**Residue changes in a minibinder against a Pedobacter M18 family aminopeptidase**

The target is an M18 family aminopeptidase from Pedobacter; the sequence shown may be one domain of it. Its binding site poses a mixed chemical problem. Acidic side chains lie close to greasy ones, a lone lysine sits among them, and a strand and its neighbouring loops offer backbone groups for hydrogen bonding. A binder must therefore answer charge, hydrophobic surface and backbone polarity within one small footprint. All structures and binding outcomes here are computed with a predictive model, not measured, and whether any design binds in reality is unknown.

Target sequence: MENIIQQINQKYEGEINHIQKVGKVEISITLNRDVKTADFAQKLQDDLVKIIDELTIVKINIVDADGNLCDTFSSNQ

Starting minibinder sequence, 70 residues: RSRSRVNVRPATLRNRRGRTFTVEELYVEDDGDNVWFEFLVRDPKTGRRFPMLWREDRAEERRFLRRFVQ

Predicted complex (target, then binder):
């Protein structure tokens, strides 16, 4: 899990405010204020095939700078 | 939290990598905010079985479910 979080932080430096582990297999990604959350969520979902193998399930929550849940998805869908 | 087993008809599922799997089991889970589709799939090339967790857009959830319900 920590390796996955590190890879995501590195890949999207400047867009991510912070990542919280909110469960054993669940993370919340809070984005910086100027980031369009829907665009980021789509980009990450497309990129996850390179970061997380298909046998590993991670639930991902996308949260805007005001704390609103904007999207949620799984790494292996 | 509620989790319901769906009686599935013969069906396949294509993931974001473009790989196609056969669906063996499906459970629908409502966590209060989202409805999740929990598949047990089988890779026809290797015979391996593994879970897939799936969330669809709100507008598409019912149509998506209909693909699998017997």
């Amino acid at each position: 899990m920590e390796n996955i979080i590190q890879q995501i932080n590195q890949k999207y430096e400047g867009e991510i405010n912070h990542i919280q582990k909110v469960g054993k297999v669940e993370i919340s990604i809070t984005l910086n204020r100027d980031v369009k959350t829907a665009d980021f969520a789509q980009k990450l979902q497309d990129d996850l095939v390179k970061i997380i193998d298909e046998l590993t399930i991670v639930k991902i929550n996308i949260v805007d700078a005001d704390g609103n849940l904007c999207d949620t998805f799984s790494s292996n869908q | 939290r509620s989790r319901s087993r769906v009686n599935v008809r013969p069906a396949t599922l294509r993931n974001r990598r473009g790989r196609t799997f056969t669906v063996e089991e499906l459970y629908v889970e409502d966590d209060g905010d989202n409805v999740w589709f929990e598949f047990l799939v089988r890779d026809p090339k290797t015979g391996r079985r593994f879970p897939m967790l799936w969330r669809e857009d709100r507008a598409e959830e019912r149509r998506f479910l209909r693909r699998f319900v017997q």

The starting design is the first reference. Each variant is compared with the reference of the moment, and replaces it only if predicted to bind better. In the starting model, binder strand 4 runs from R48 through F50, P51, M52, L53 and W54 to R55 and supplies much of the interface. A loop carrying R16 and R17, together with W36 on strand 3, supplies much of the rest.

1. The first variant combines three changes on binder strand 4: R48K, F50H and R55E. In the reference, R48 grazes target L55 and F50 lies against it. R55 forms a salt bridge with target D71, and its side chain also hydrogen-bonds to the backbone of T72. Per the model, the three changes together probably lower affinity for the target by a large margin. K48 has no steady contact, H50 still meets L55, and E55 keeps its backbone hydrogen bond to Q77 but places a negative charge near D71. That like-charge pairing is a plausible cause, though the variant cannot separate the three changes.

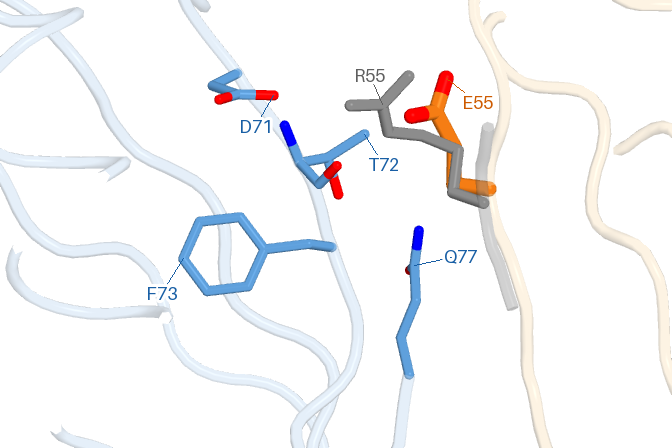
Close-up of R55E with target residues D71, T72, F73 and Q77; the old side chain is gray, the new one orange and the target blue. Only one of the repeated predictions is pictured each time, with dashes for its possible hydrogen bonds; some don't hold up in repeat predictions, and the text doesn't count them.

2. The next variant is N15R, on binder strand 1. N15 lightly touches target E54, N76 and Q77. For the N15R variant, the interface with the target is predicted to bind much worse. R15 is not placed with confidence. An arginine near E54 might look favourable on charge alone, so the contacts do not explain the result; the larger side chain may simply fit poorly.

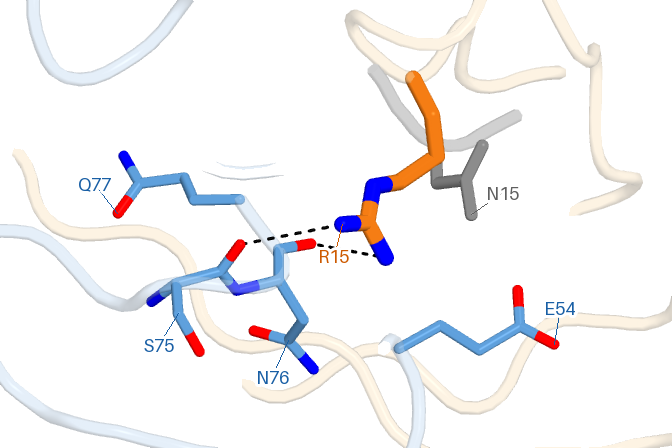
Close-up of N15R with target residues E54, S75, N76 and Q77.

3. D31L changes a residue on binder strand 2. D31 lies at the margin of the interface, where it just reaches target K59. D31L is predicted to leave the binder a much weaker one. The model gives L31 no reliable position. The likely reason is the loss of a negative charge near the lysine, which leucine cannot replace.

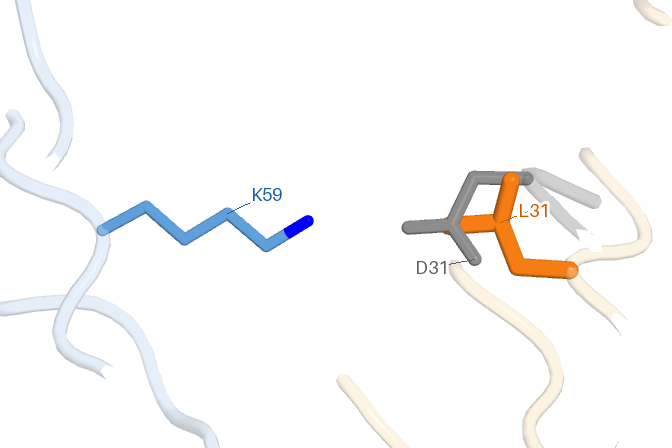
Close-up of D31L with target residue K59.

4. R17K is made in the binder loop that leads into strand 2. The R17 side chain hydrogen-bonds to the backbone of target V49 and also rests on that residue. In the R17K variant, the binder's predicted hold on the target is weaker. K17 still rests on V49, but the hydrogen bond is absent. Positive charge is retained, so the lost hydrogen bond is the more likely cause.

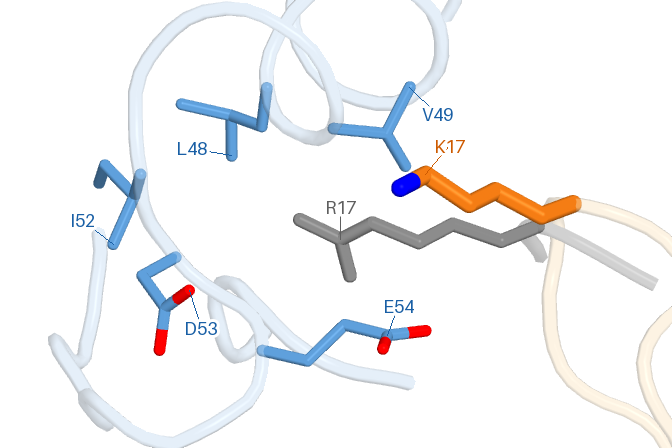
Close-up of R17K with target residues L48, V49, I52, D53 and E54.

5. R17F tests an aromatic side chain at the same loop position, again replacing the arginine that contacts V49 and hydrogen-bonds to its backbone. Set against the reference, the R17F variant is predicted to be inferior in binding. F17 also lies against V49 but makes no hydrogen bond. Nearby, R16 gains side-chain hydrogen bonds to the backbones of S74 and S75 while losing its salt bridge with D46, and W36 no longer meets T72. Phenylalanine's lack of a polar, charged end probably accounts for part of the loss.

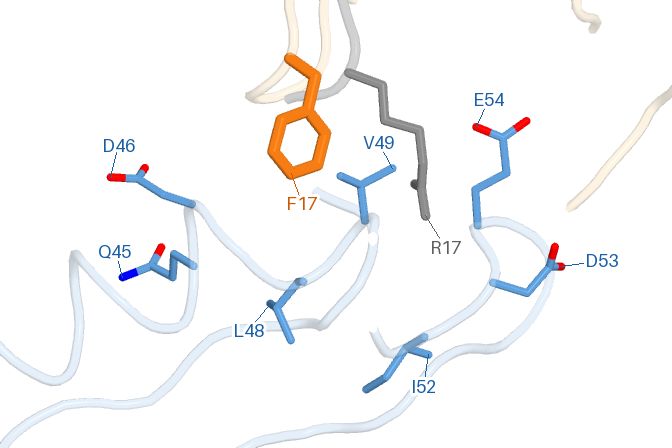
Close-up of R17F with target residues Q45, D46, L48, V49, I52, D53 and E54.

6. W54Y exchanges one aromatic residue for a smaller one on binder strand 4. W54 lies against target Q77. Per the model, W54Y probably lowers affinity for the target substantially. Y54 has no dependable placement. The reduced aromatic surface may leave Q77 less well covered, but with the new position uncertain this remains tentative.

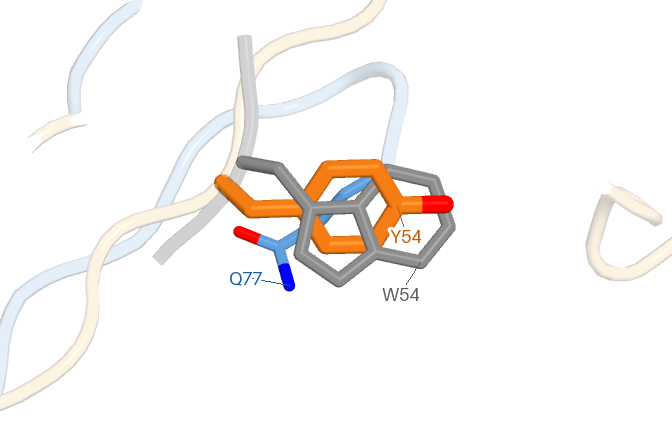
Close-up of W54Y, laid onto the earlier design's pose, with target residue Q77.

7. M52L is also on binder strand 4, where M52 rests on target N76. For the M52L variant, the interface with the target is predicted to bind better, and this design becomes the reference. L52 meets Q77 as well as N76. The branched leucine side chain may cover this part of the target more fully than methionine does.

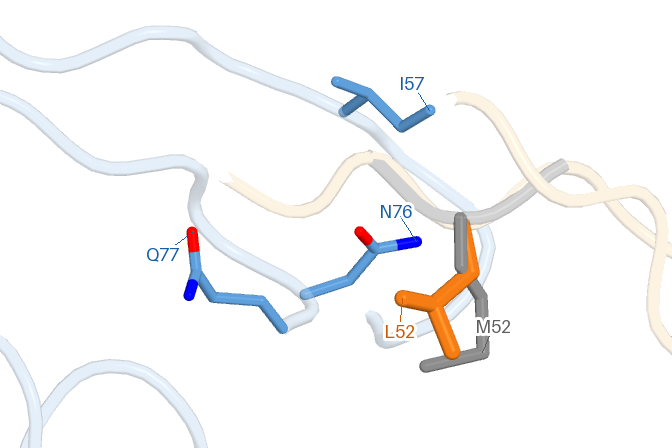
Close-up of M52L with target residues I57, N76 and Q77.

8. L53F enlarges a hydrophobic side chain on binder strand 4. L53 lies against target I57, K59 and S74, while its backbone hydrogen-bonds to S74 and N76. L53F is predicted to leave the binder far weaker. F53 is not confidently positioned. Both residues are hydrophobic, so the bulk of the aromatic ring is the likelier problem.

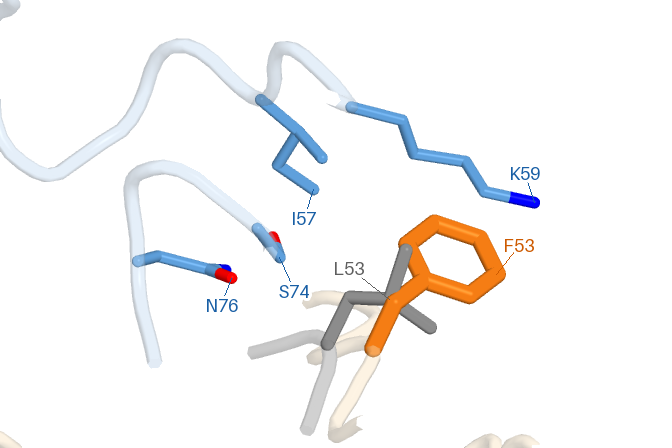
Close-up of L53F with target residues I57, K59, S74 and N76.

9. L53R puts a long, charged side chain at that same position, replacing the leucine that covers I57, K59 and S74. In the L53R variant, the binder's predicted hold on the target is weaker. R53 keeps both backbone hydrogen bonds and its contact with I57, but not those with K59 and S74. D31 gains a salt bridge with K59, which does not offset the loss. A positive charge beside I57 and K59 probably suits this spot poorly.

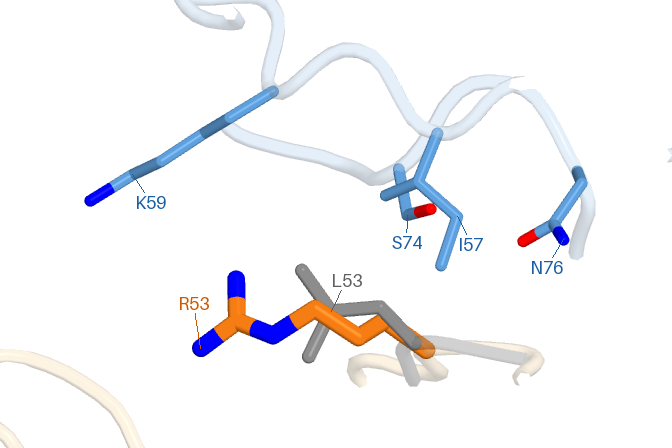
Close-up of L53R with target residues I57, K59, S74 and N76.

10. This variant combines L13I on binder strand 1, F21L on strand 2 and E61R on helix 1. L13 and E61 have no steady target contact, and F21 only brushes target E54. Set against the reference, the combined variant is predicted to be superior in binding, and it becomes the new reference. I13 and R61 remain without steady contact, and L21 still only brushes E54. The listed contacts do not explain the gain, and no single change can be credited.

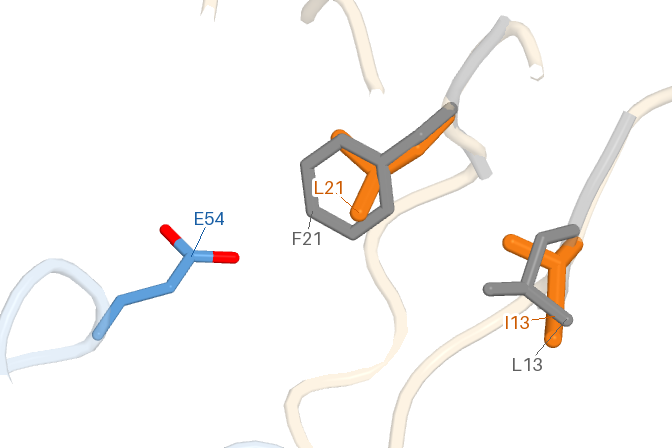
Close-up of F21L and L13I with target residue E54.

11. W36R on binder strand 3 is combined with P51H and L52Y on strand 4. W36 covers target K59, T72 and F73. P51 lies against I57 with a backbone hydrogen bond to N76, and L52 rests on N76. Per the model, the three changes together probably lower affinity for the target greatly. None of the new residues is placed with confidence. Exchanging tryptophan for a positive charge near K59 may contribute, but the changes are not separable here.

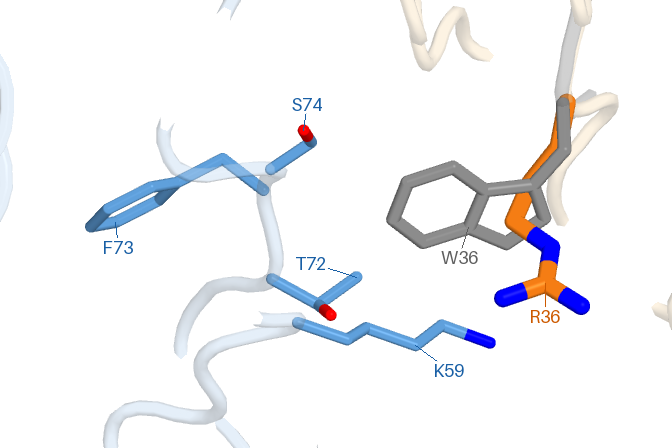
Close-up of W36R, laid onto the earlier design's pose, with target residues K59, T72, F73 and S74.

12. R17G returns to the binder loop and removes the side chain altogether. In the current reference, R17 lies against target V49 and E54, and its side chain hydrogen-bonds to the backbone of I52. For the R17G variant, the interface with the target is predicted to bind much worse. G17 merely grazes V49. Without a side chain, glycine cannot replace the arginine's packing or its hydrogen bond.

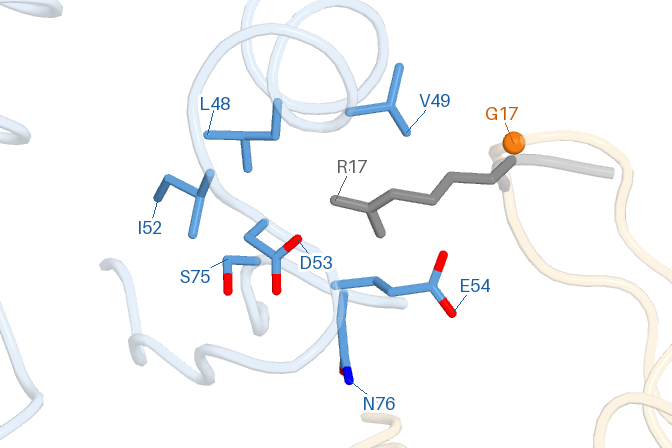
Close-up of R17G with target residues L48, V49, I52, D53, E54, S75 and N76.

13. R17A in the loop is combined with L52F and W54Y on binder strand 4. R17 contacts V49 and E54 and hydrogen-bonds to the backbone of I52; L52 rests on N76, and W54 on Q77. The three changes are predicted to leave the binder much weaker. All three new residues lack a trustworthy position. Alanine is too short to do the arginine's work, which may be one contribution among several, and the share of each change is unknown.

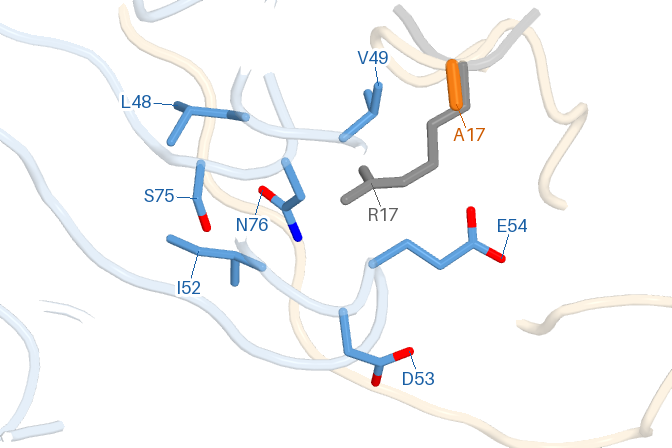
Close-up of R17A with target residues L48, V49, I52, D53, E54, S75 and N76.

14. R17E reverses the charge at the loop position, where the arginine meets V49 and E54 and hydrogen-bonds to the backbone of I52. In the R17E variant, the binder's predicted hold on the target is far weaker. E17 is not resolved with confidence. Repulsion between a negative side chain and nearby target acids such as E54 is the probable cause.

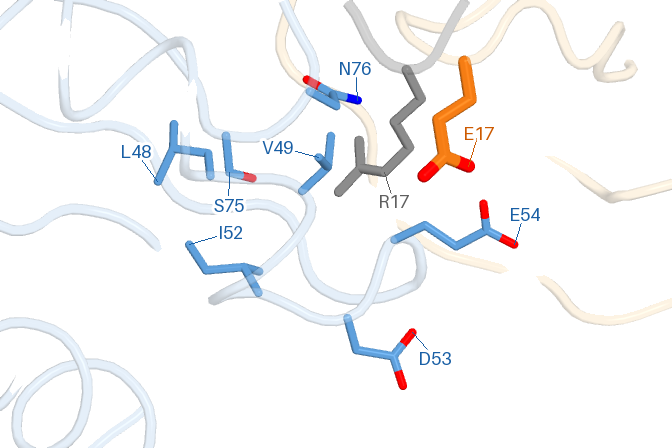
Close-up of R17E with target residues L48, V49, I52, D53, E54, S75 and N76.

15. L53R is tried again, now in the updated reference. Here L53 lies against target I57 and S74, and its backbone hydrogen-bonds to S74 and N76. Set against this reference, the L53R variant is predicted to be greatly inferior in binding. R53 keeps the backbone hydrogen bonds and the I57 contact but leaves S74. W36 picks up S74, while R19 no longer packs against E54. As before, a charged side chain appears to be a poor substitute for a hydrophobic one beside I57.

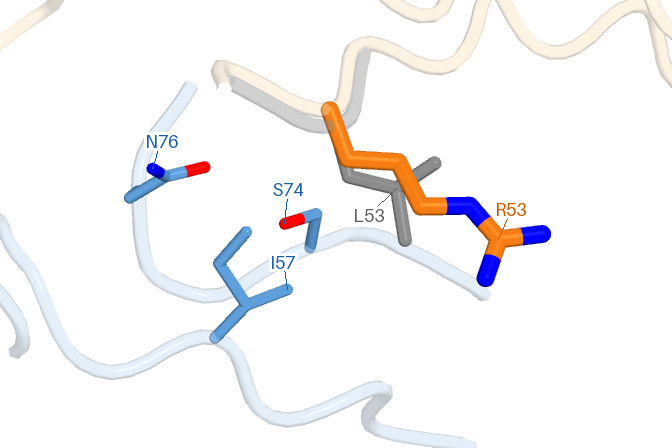
Close-up of L53R with target residues I57, S74 and N76.

16. D30E lengthens an acidic side chain on binder strand 2. D30 has no steady contact with the target. Per the model, D30E probably boosts affinity for the target, and the variant becomes the reference. E30 makes no steady contact either, and the charge is unchanged. The contacts therefore give no reason for the gain; an effect within the binder itself is possible but not shown.

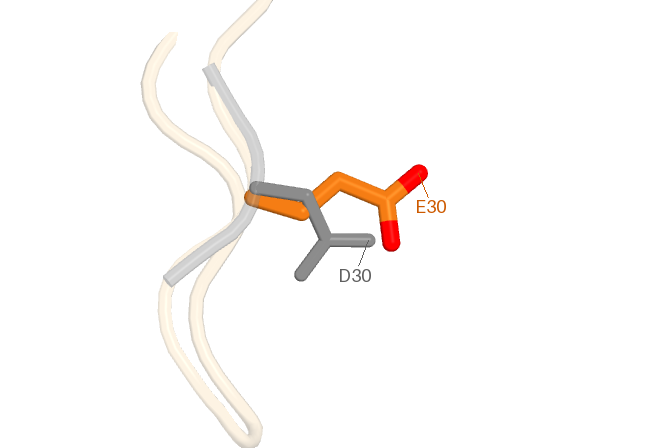
Close-up of D30E, with no target residue close enough to be drawn.

17. F50V trims an aromatic side chain on binder strand 4. F50 lies against target E54 and L55. For the F50V variant, the interface with the target is predicted to bind much worse. V50 still meets L55 but not E54, and neighbouring R48 also loses its contact with L55. The smaller side chain probably covers too little of this surface.

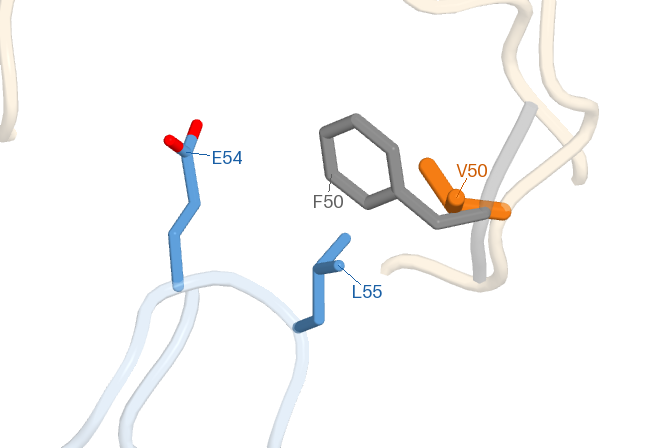
Close-up of F50V with target residues E54 and L55.

The best design overall is the reference set by D30E. It carries M52L, L13I, F21L, E61R and D30E, and is predicted to bind far better than the starting design.

Final minibinder sequence: RSRSRVNVRPATIRNRRGRTLTVEELYVEEDGDNVWFEFLVRDPKTGRRFPLLWREDRAERRRFLRRFVQ

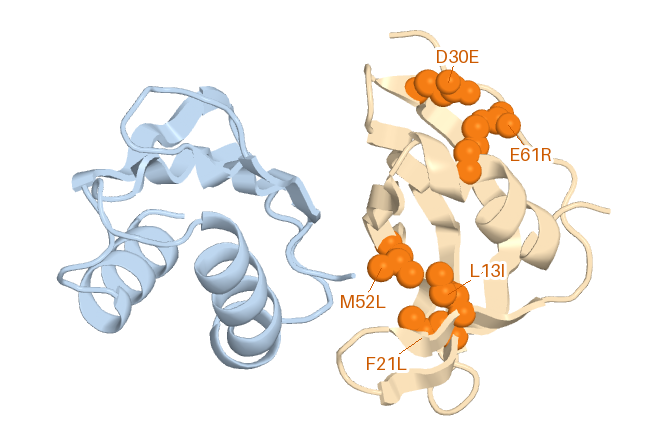
The whole final complex, with the target pale blue, the binder pale orange, and the side chains that differ from the start shown as orange spheres.

Taken together, the predictions favor a binder that matches each part of this site with a distinct kind of side chain. At position 17, they favor arginine, which reaches V49 and E54 and hydrogen-bonds to target backbone. Lysine, phenylalanine, glycine and glutamate are each predicted to be worse there, and alanine fares badly in combination.

On strand 4, position 50 favors a large aromatic residue against L55 and E54: valine is predicted to be much worse, and histidine appears only in a losing combination. Position 52 favors leucine over methionine beside N76, while tyrosine and phenylalanine were tried only alongside other changes. Position 53 favors leucine against I57 and S74, and neither a bulkier ring nor a positive charge is predicted to serve. Position 54 favors tryptophan over tyrosine against Q77.

Charge should complement the target. An acid at position 31 suits the neighbourhood of K59 better than leucine does. Arginine at position 55 pairs with D71, and the one variant with glutamate there is predicted to fail, though two other changes accompany it. R16 and R19 form salt bridges with D46 and E54 but were never changed, so their importance is inferred from contacts alone. The same caution applies to W36 and P51, which were changed only together. Complementary charge is not sufficient, however: arginine at position 15, near E54, is predicted to be much worse than asparagine.

Finally, some predicted gains come from changes with little or no direct target contact, at position 30 and in the combination at 13, 21 and 61. Such positions merit testing, but they yield no clear chemical rule here. The predictions favor keeping the contacting residues largely intact, and avoiding negative charge near the target's acids, positive charge beside I57, and the trimming of large side chains that cover its surface.